Q: The target is the ribosomal processing cysteine protease Prp from Clostridium: MIEAVFNKKSDNLVSVIIKGHAESVEQGYDMVCSAVSAISQSILIGITEVLKLNIKYSLEDGFLSFSLDGIDENDILKCQVLMKTMLLGLKSIEISFSEYIVVKEVEEV

The starting design is a 90-residue minibinder: NKLAEKLLKALEKALGDDGDEDDKEDFLEAARKFLEENGEPGDEKEVNKHVEIYGEIVQLFMDDKDPDVRKFTAAAFRVFVLVLIAAALN

Computed backbone of the complex, before any changes:
Amino acid sequence: MIEAVFNKKSDNLVSVIIKGHAESVEQGYDMVCSAVSAISQSILIGITEVLKLNIKYSLEDGFLSFSLDGIDENDILKCQVLMKTMLLGLKSIEISFSEYIVVKEVEEV
Amino acid sequence: NKLAEKLLKALEKALGDDGDEDDKEDFLEAARKFLEENGEPGDEKEVNKHVEIYGEIVQLFMDDKDPDVRKFTAAAFRVFVLVLIAAALN
């Protein structure tokens, strides 16, 4: 199962951790993993390569995380369309593949 | 496959610089038809939830006028729609 957790701070999405494997097939190509990877890595590339923002991220097999910690508020606000797009895209995957992915939103204190 | 081509064409129009509410509604209609054709019969609640989410994404795109944000949001959402089409056809 994939778990995607978005952290919110003052109504801004500020970080995400996506971990696990869908295991929608026993072996070979997993379409759920591919869909999750496609949207999440596209958003990460958009933040780092298009918006040119220097954020902390980790990308490994079965694990993606990044945080907007350390960038200013204007840049965090620029990222909100991208972050919301990723959240909503993953929620769309969850609707069709609820056995293989869960999407959570948590508020930071 | 004709519905997939209509869906992608409607997406490109809605995500264009001159995309408007009519273009958004055309995209959502194309998405609904694609999901109805390629989904299980009688799964209308699921189709409605997907279409509602896609509308929210397109609206986020249309509300932002920063060219860099728009360019990348369009690219990311296009990739997502292509993956959706691939998943639905399997």

Where do they meet?

A: Binder helices 3 and 4 lie against a largely helical site. Helix 3 follows the target from Lys84 to Ser96, while helix 4 reaches from target Met31 across Ser42 to Val81. All structures here are computer models, and the effects on binding are predicted from them rather than measured.

Q: The first round is H50L/I53T, in helix 3. Binder His50 hydrogen-bonds to target Ser92 and Ser96 and touches Ile95; binder Ile53 rests against target Leu88, Lys91 and Ser92. Is the pair positive, negative or null for predicted affinity?

A: Strongly negative, most likely. The variant cannot be placed reliably on the target. Leucine cannot form histidine's hydrogen bonds and threonine offers less nonpolar surface, so either could be responsible.

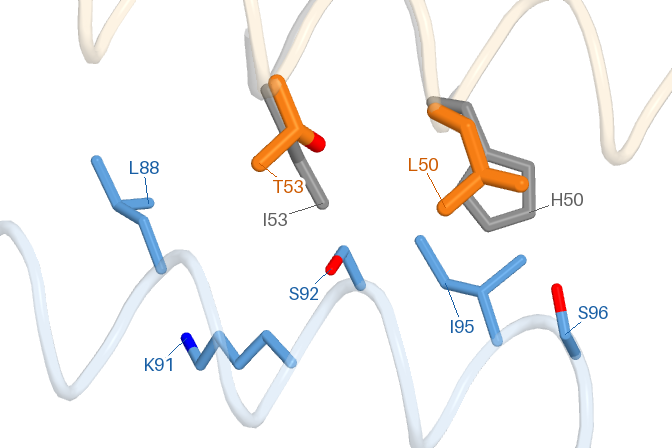
H50L/I53T beside target Leu88, Ser92 and Ser96, with old side chains gray, new ones orange and target residues blue. Throughout, dashed lines are the polar contacts of just the one model drawn; the text counts only contacts that most of the models share.

Q: Binder Lys49, also in helix 3, leans on target Ile95. How does K49E stack up against the starting design?

A: Roughly level in predicted binding, so it is not kept. Glutamate only grazes Ile95, and binder Phe72 loses target Val50. The charge here seems to matter little.

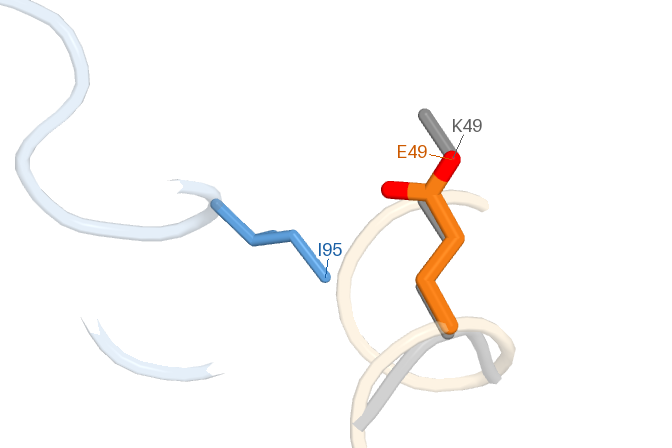
K49E beside target Ile95.

Q: Binder Tyr54 hydrogen-bonds to target Ser92, and Phe72 in helix 4 covers target Ser42, Ile43, Gly46, Val50 and Leu82. What affinity change is expected for Y54S/F72Y?

A: A decrease, with no dependable model of the complex. Serine may be too short to reach Ser92, or the new tyrosine hydroxyl may suit a mostly nonpolar patch poorly.

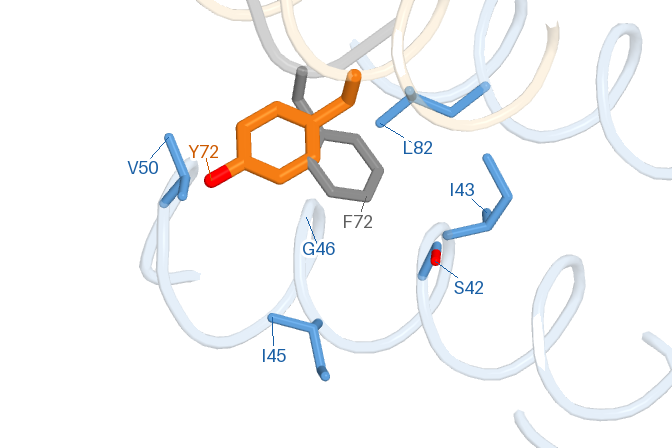
F72Y among target Ser42, Ile43, Gly46, Val50 and Leu82.

Q: F72A removes the ring from that same patch. Does it favour binding or disfavour it?

A: The prediction favours it greatly, and this becomes the current lead. Ala72 retains target Gly46, Val50 and Leu82. Elsewhere, binder Glu56 gains target Leu88, binder Thr73 gains target Thr85, and binder Ala76 gains target Ser42. The ring probably props the helices apart, whereas a methyl group lets them settle together.

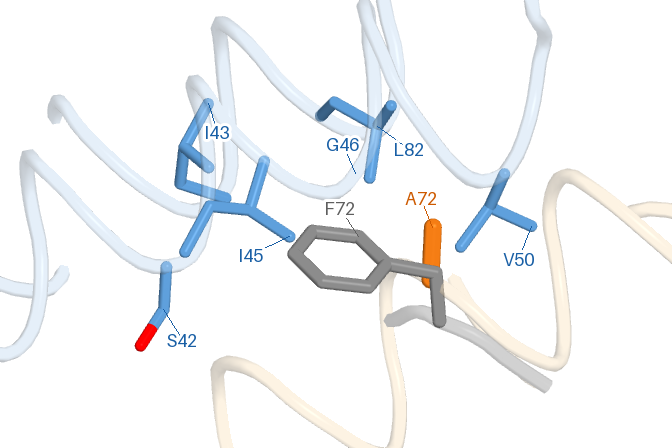
F72A facing target Ser42, Gly46, Val50 and Leu82.

Q: Asp64, in a binder loop, touches target Val81. On top of F72A, how would you rate D64N for affinity?

A: Null, by prediction. The neutral amide only brushes Val81, and binder Thr73 loses target Thr85. The charge appears dispensable, but the current lead stays.

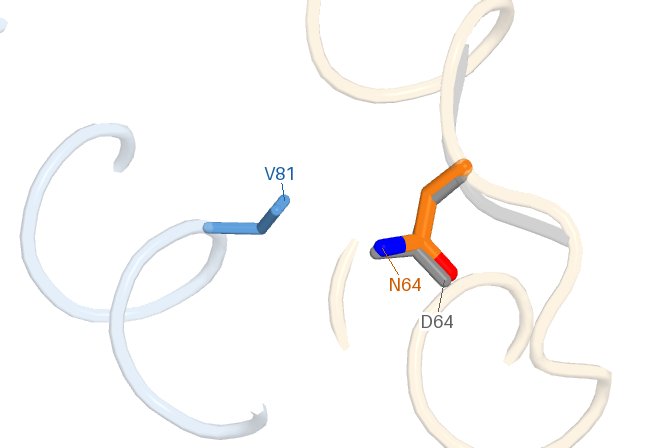
D64N next to target Val81.

Q: I53L/A72L changes binder Ile53, on target Leu88, Lys91 and Ser92, and binder Ala72, on target Gly46, Val50 and Leu82. How does it compare with the current lead?

A: Far behind in modelled binding. Leu53 loses Leu88. Leu72 adds target Leu51, but binder Ala76 and Phe80 lose target Ser42 and Gly89, respectively. Renewed bulk at 72 may lift helix 4, though this round cannot separate the substitutions.

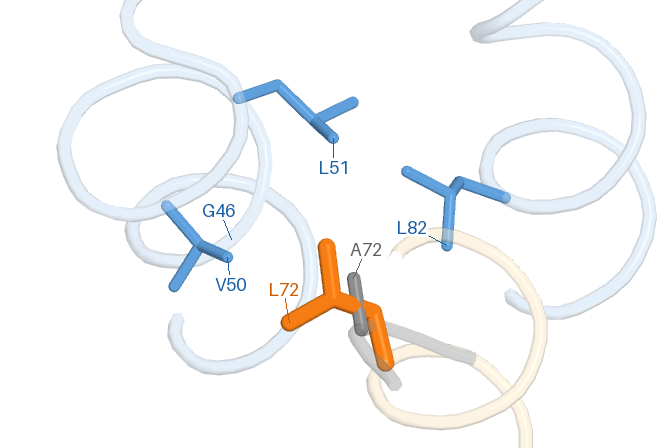
A72L with target Gly46, Val50, Leu51 and Leu82.

Q: Binder Leu60, in helix 3, lies against target Lys84. What is the expected affinity change for L60Y?

A: None to speak of, so leucine stays. Tyrosine keeps Lys84 and spreads onto target Val81 and Leu88. There seems to be room for a ring, but the wider contact brings no evident reward.

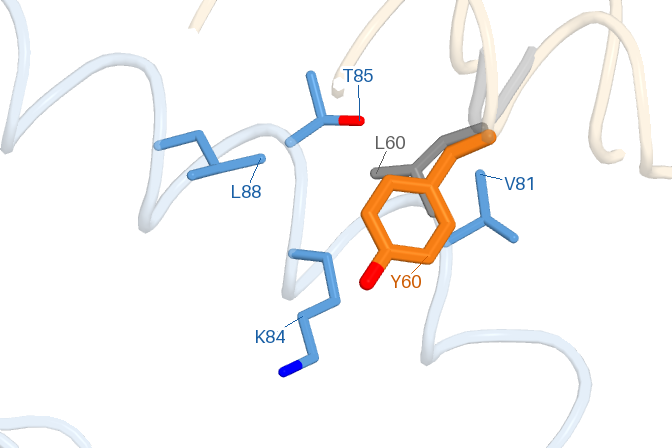
L60Y near target Val81, Lys84 and Leu88.

Q: I53Q/L60M replaces that same leucine and the isoleucine facing target Leu88, Lys91 and Ser92. Is binding favoured or disfavoured?

A: Heavily disfavoured in the prediction, and no trustworthy arrangement emerges. Since position 60 tolerates tyrosine, suspicion falls on polar glutamine replacing a nonpolar contact at 53, though methionine is not cleared.

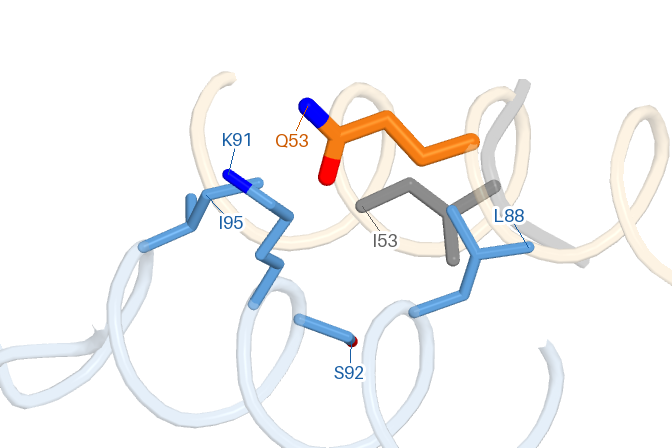
I53Q laid onto the earlier design's pose, beside target Leu88, Lys91, Ser92 and Ile95.

Q: Binder Thr73, in helix 4, meets target Val81 and Thr85. Is T73R positive, negative or null?

A: Very negative for computed affinity. Arginine keeps Val81 and trades Thr85 for target Leu82, while binder Glu56, Leu60 and Asp64 lose their contacts with target Leu88, Lys84 and Val81. A long, charged side chain probably cannot fit without pushing helix 3 away.

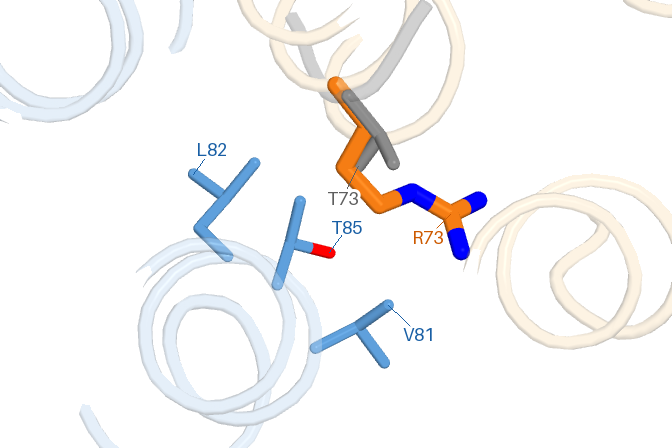
T73R against target Val81, Leu82 and Thr85.

Q: One turn along, binder Ala76 sits on target Ser42 and Ile43. Where does A76I stand against the current lead?

A: Behind it on predicted binding. Isoleucine also reaches target Leu82 and Thr85, but binder Phe80 shifts from target Ile93 to Ser92. The branched side chain may disturb the neighbouring ring's fit.

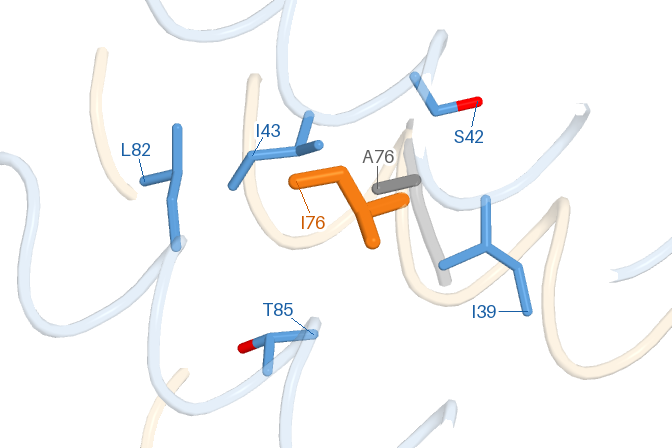
A76I among target Ser42, Ile43, Leu82 and Thr85.

Q: What affinity change is expected from A72L alone, where alanine meets target Gly46, Val50 and Leu82?

A: A large decrease. Leucine again adds target Leu51 while binder Ala76 loses target Ser42, so the harm does not require I53L. With both leucine and phenylalanine far behind alanine, the likely need is for a small side chain that lets the helix approach Gly46 closely.

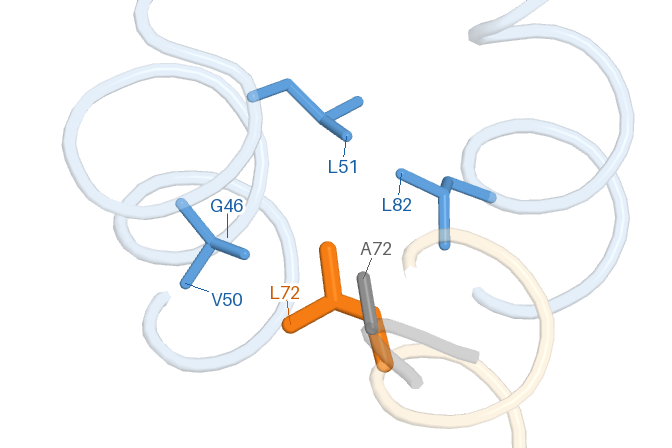
A72L alone, facing target Gly46, Val50, Leu51 and Leu82.

Q: Binder Ile57, in helix 3, presses against target Leu88. Does I57Q favour binding or disfavour it?

A: It is predicted to disfavour it sharply. Glutamine only skims target Thr85 and Leu88, and helix 4 loses contacts with target Thr85, Ser42 and Ile93. Isoleucine's hydrophobic packing plausibly helps seat both helices, a job a polar amide does poorly.

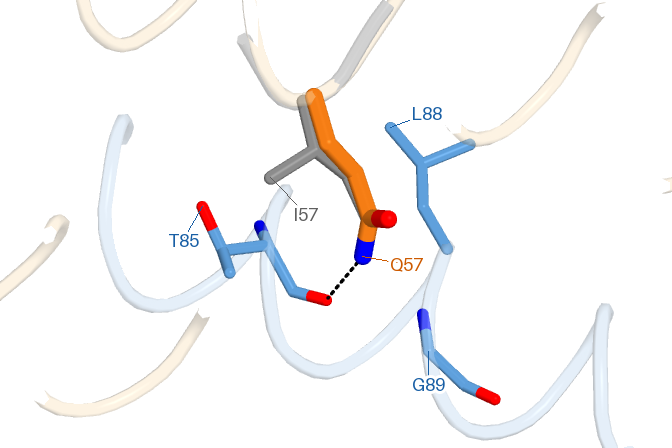
I57Q near target Thr85, Leu88 and Gly89.

Q: Binder Glu46, in helix 3, touches target Ile95 and hydrogen-bonds to Ser96. Binder Ala87, late in helix 4, touches target Met31. How would you rate E46K/A87L?

A: Positive for predicted affinity, and both join F72A in the current lead. Leu87 spans target Met31, Ala35 and Phe97. Lys46 keeps Ile95 but gives up the bond to Ser96, which binder Glu40 now makes. Binder Val79 gains target Ser42, binder Phe80 trades target Ile93 for Ser92, and binder Thr73 loses target Thr85. Covering the hydrophobic patch around Met31 could explain the gain, but neither substitution can be credited alone.

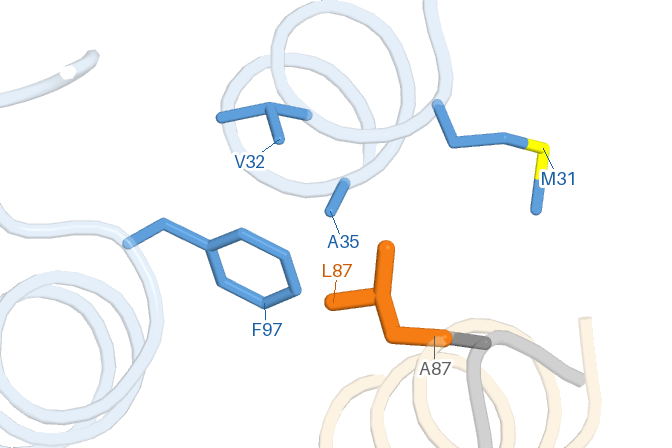
A87L beside target Met31, Val32, Ala35 and Phe97.

Q: V69A/L87V trims that new leucine and binder Val69, which contacts target Lys78 and Val81 from the other end of helix 4. How does it stack up?

A: Roughly level in modelled binding, and it is not carried forward. Ala69 makes only glancing contact with target Leu51, Lys78 and Leu82, while Val87 keeps target Met31 and Phe97 but loses Ala35. Both ends may tolerate trimming, unless opposing effects cancel.

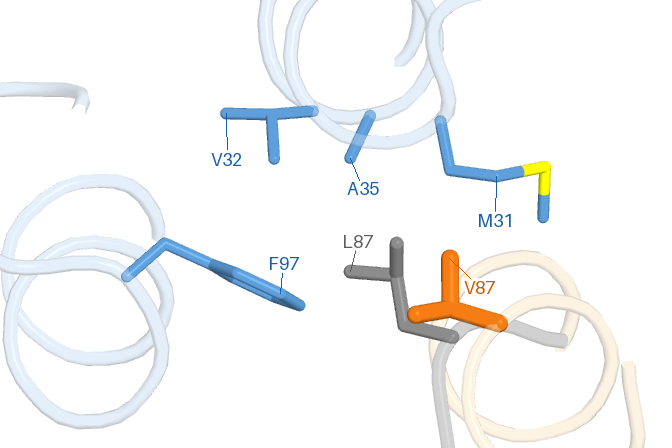
L87V beside target Met31, Ala35 and Phe97.

Q: Binder Lys71, in helix 4, lies along target Val50. What affinity change is expected for K71G?

A: Essentially none. Glycine has no lasting contact with the target, suggesting that the lysine's contact contributes little. The current lead is unchanged.

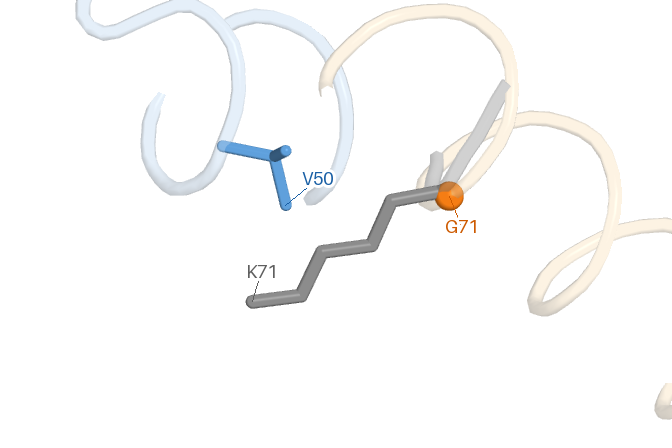
K71G near target Val50.

Q: And K71R, which keeps the positive charge beside target Val50: favoured or disfavoured?

A: Neither, the prediction suggests. Arginine hardly reaches Val50, and binder Asp68 loses its contact there. As with glycine, this looks like a forgiving edge of the interface.

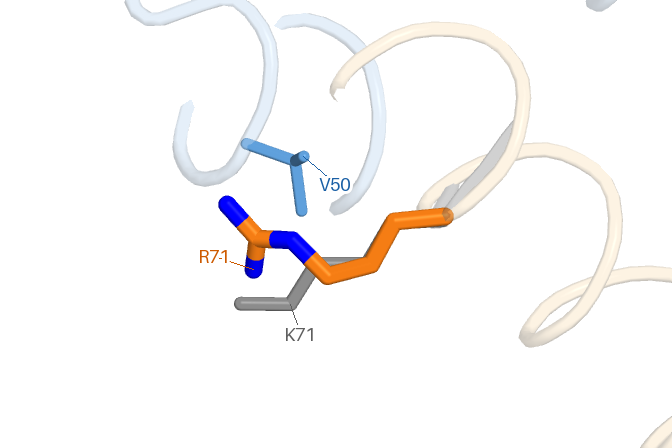
K71R near target Val50.

Q: Which design is best overall?

A: E46K/F72A/A87L, with a confidently modelled interface and predicted binding far ahead of the start. Its sequence is: NKLAEKLLKALEKALGDDGDEDDKEDFLEAARKFLEENGEPGDEKKVNKHVEIYGEIVQLFMDDKDPDVRKATAAAFRVFVLVLIALALN

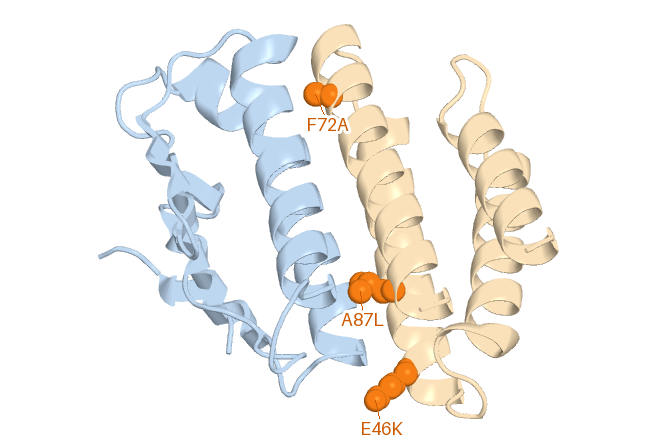
The whole final complex, with the target pale blue, the binder pale orange and the E46K/F72A/A87L side chains as orange spheres.

Q: What does this target want from a binder?

A: The predictions favour small side chains where helix 4 passes closest: above all Ala72 opposite target Gly46, along with Ala76 and Thr73. On helix 3 they favour hydrophobic Ile57 against target Leu88. Binder Ile53 and the hydrogen-bonding His50 also look worth keeping, although that evidence comes from paired substitutions. The same caution applies to Lys46 combined with leucine or valine at 87, which covers target Met31 and Phe97.

Binder positions 49, 60, 64 and 71 appear tolerant of the single substitutions tried. The things to avoid are bulk at 72, 73 or 76, and polar side chains at 57 and probably 53. A larger residue can touch more of the target and still lower predicted affinity, apparently by unseating its neighbours.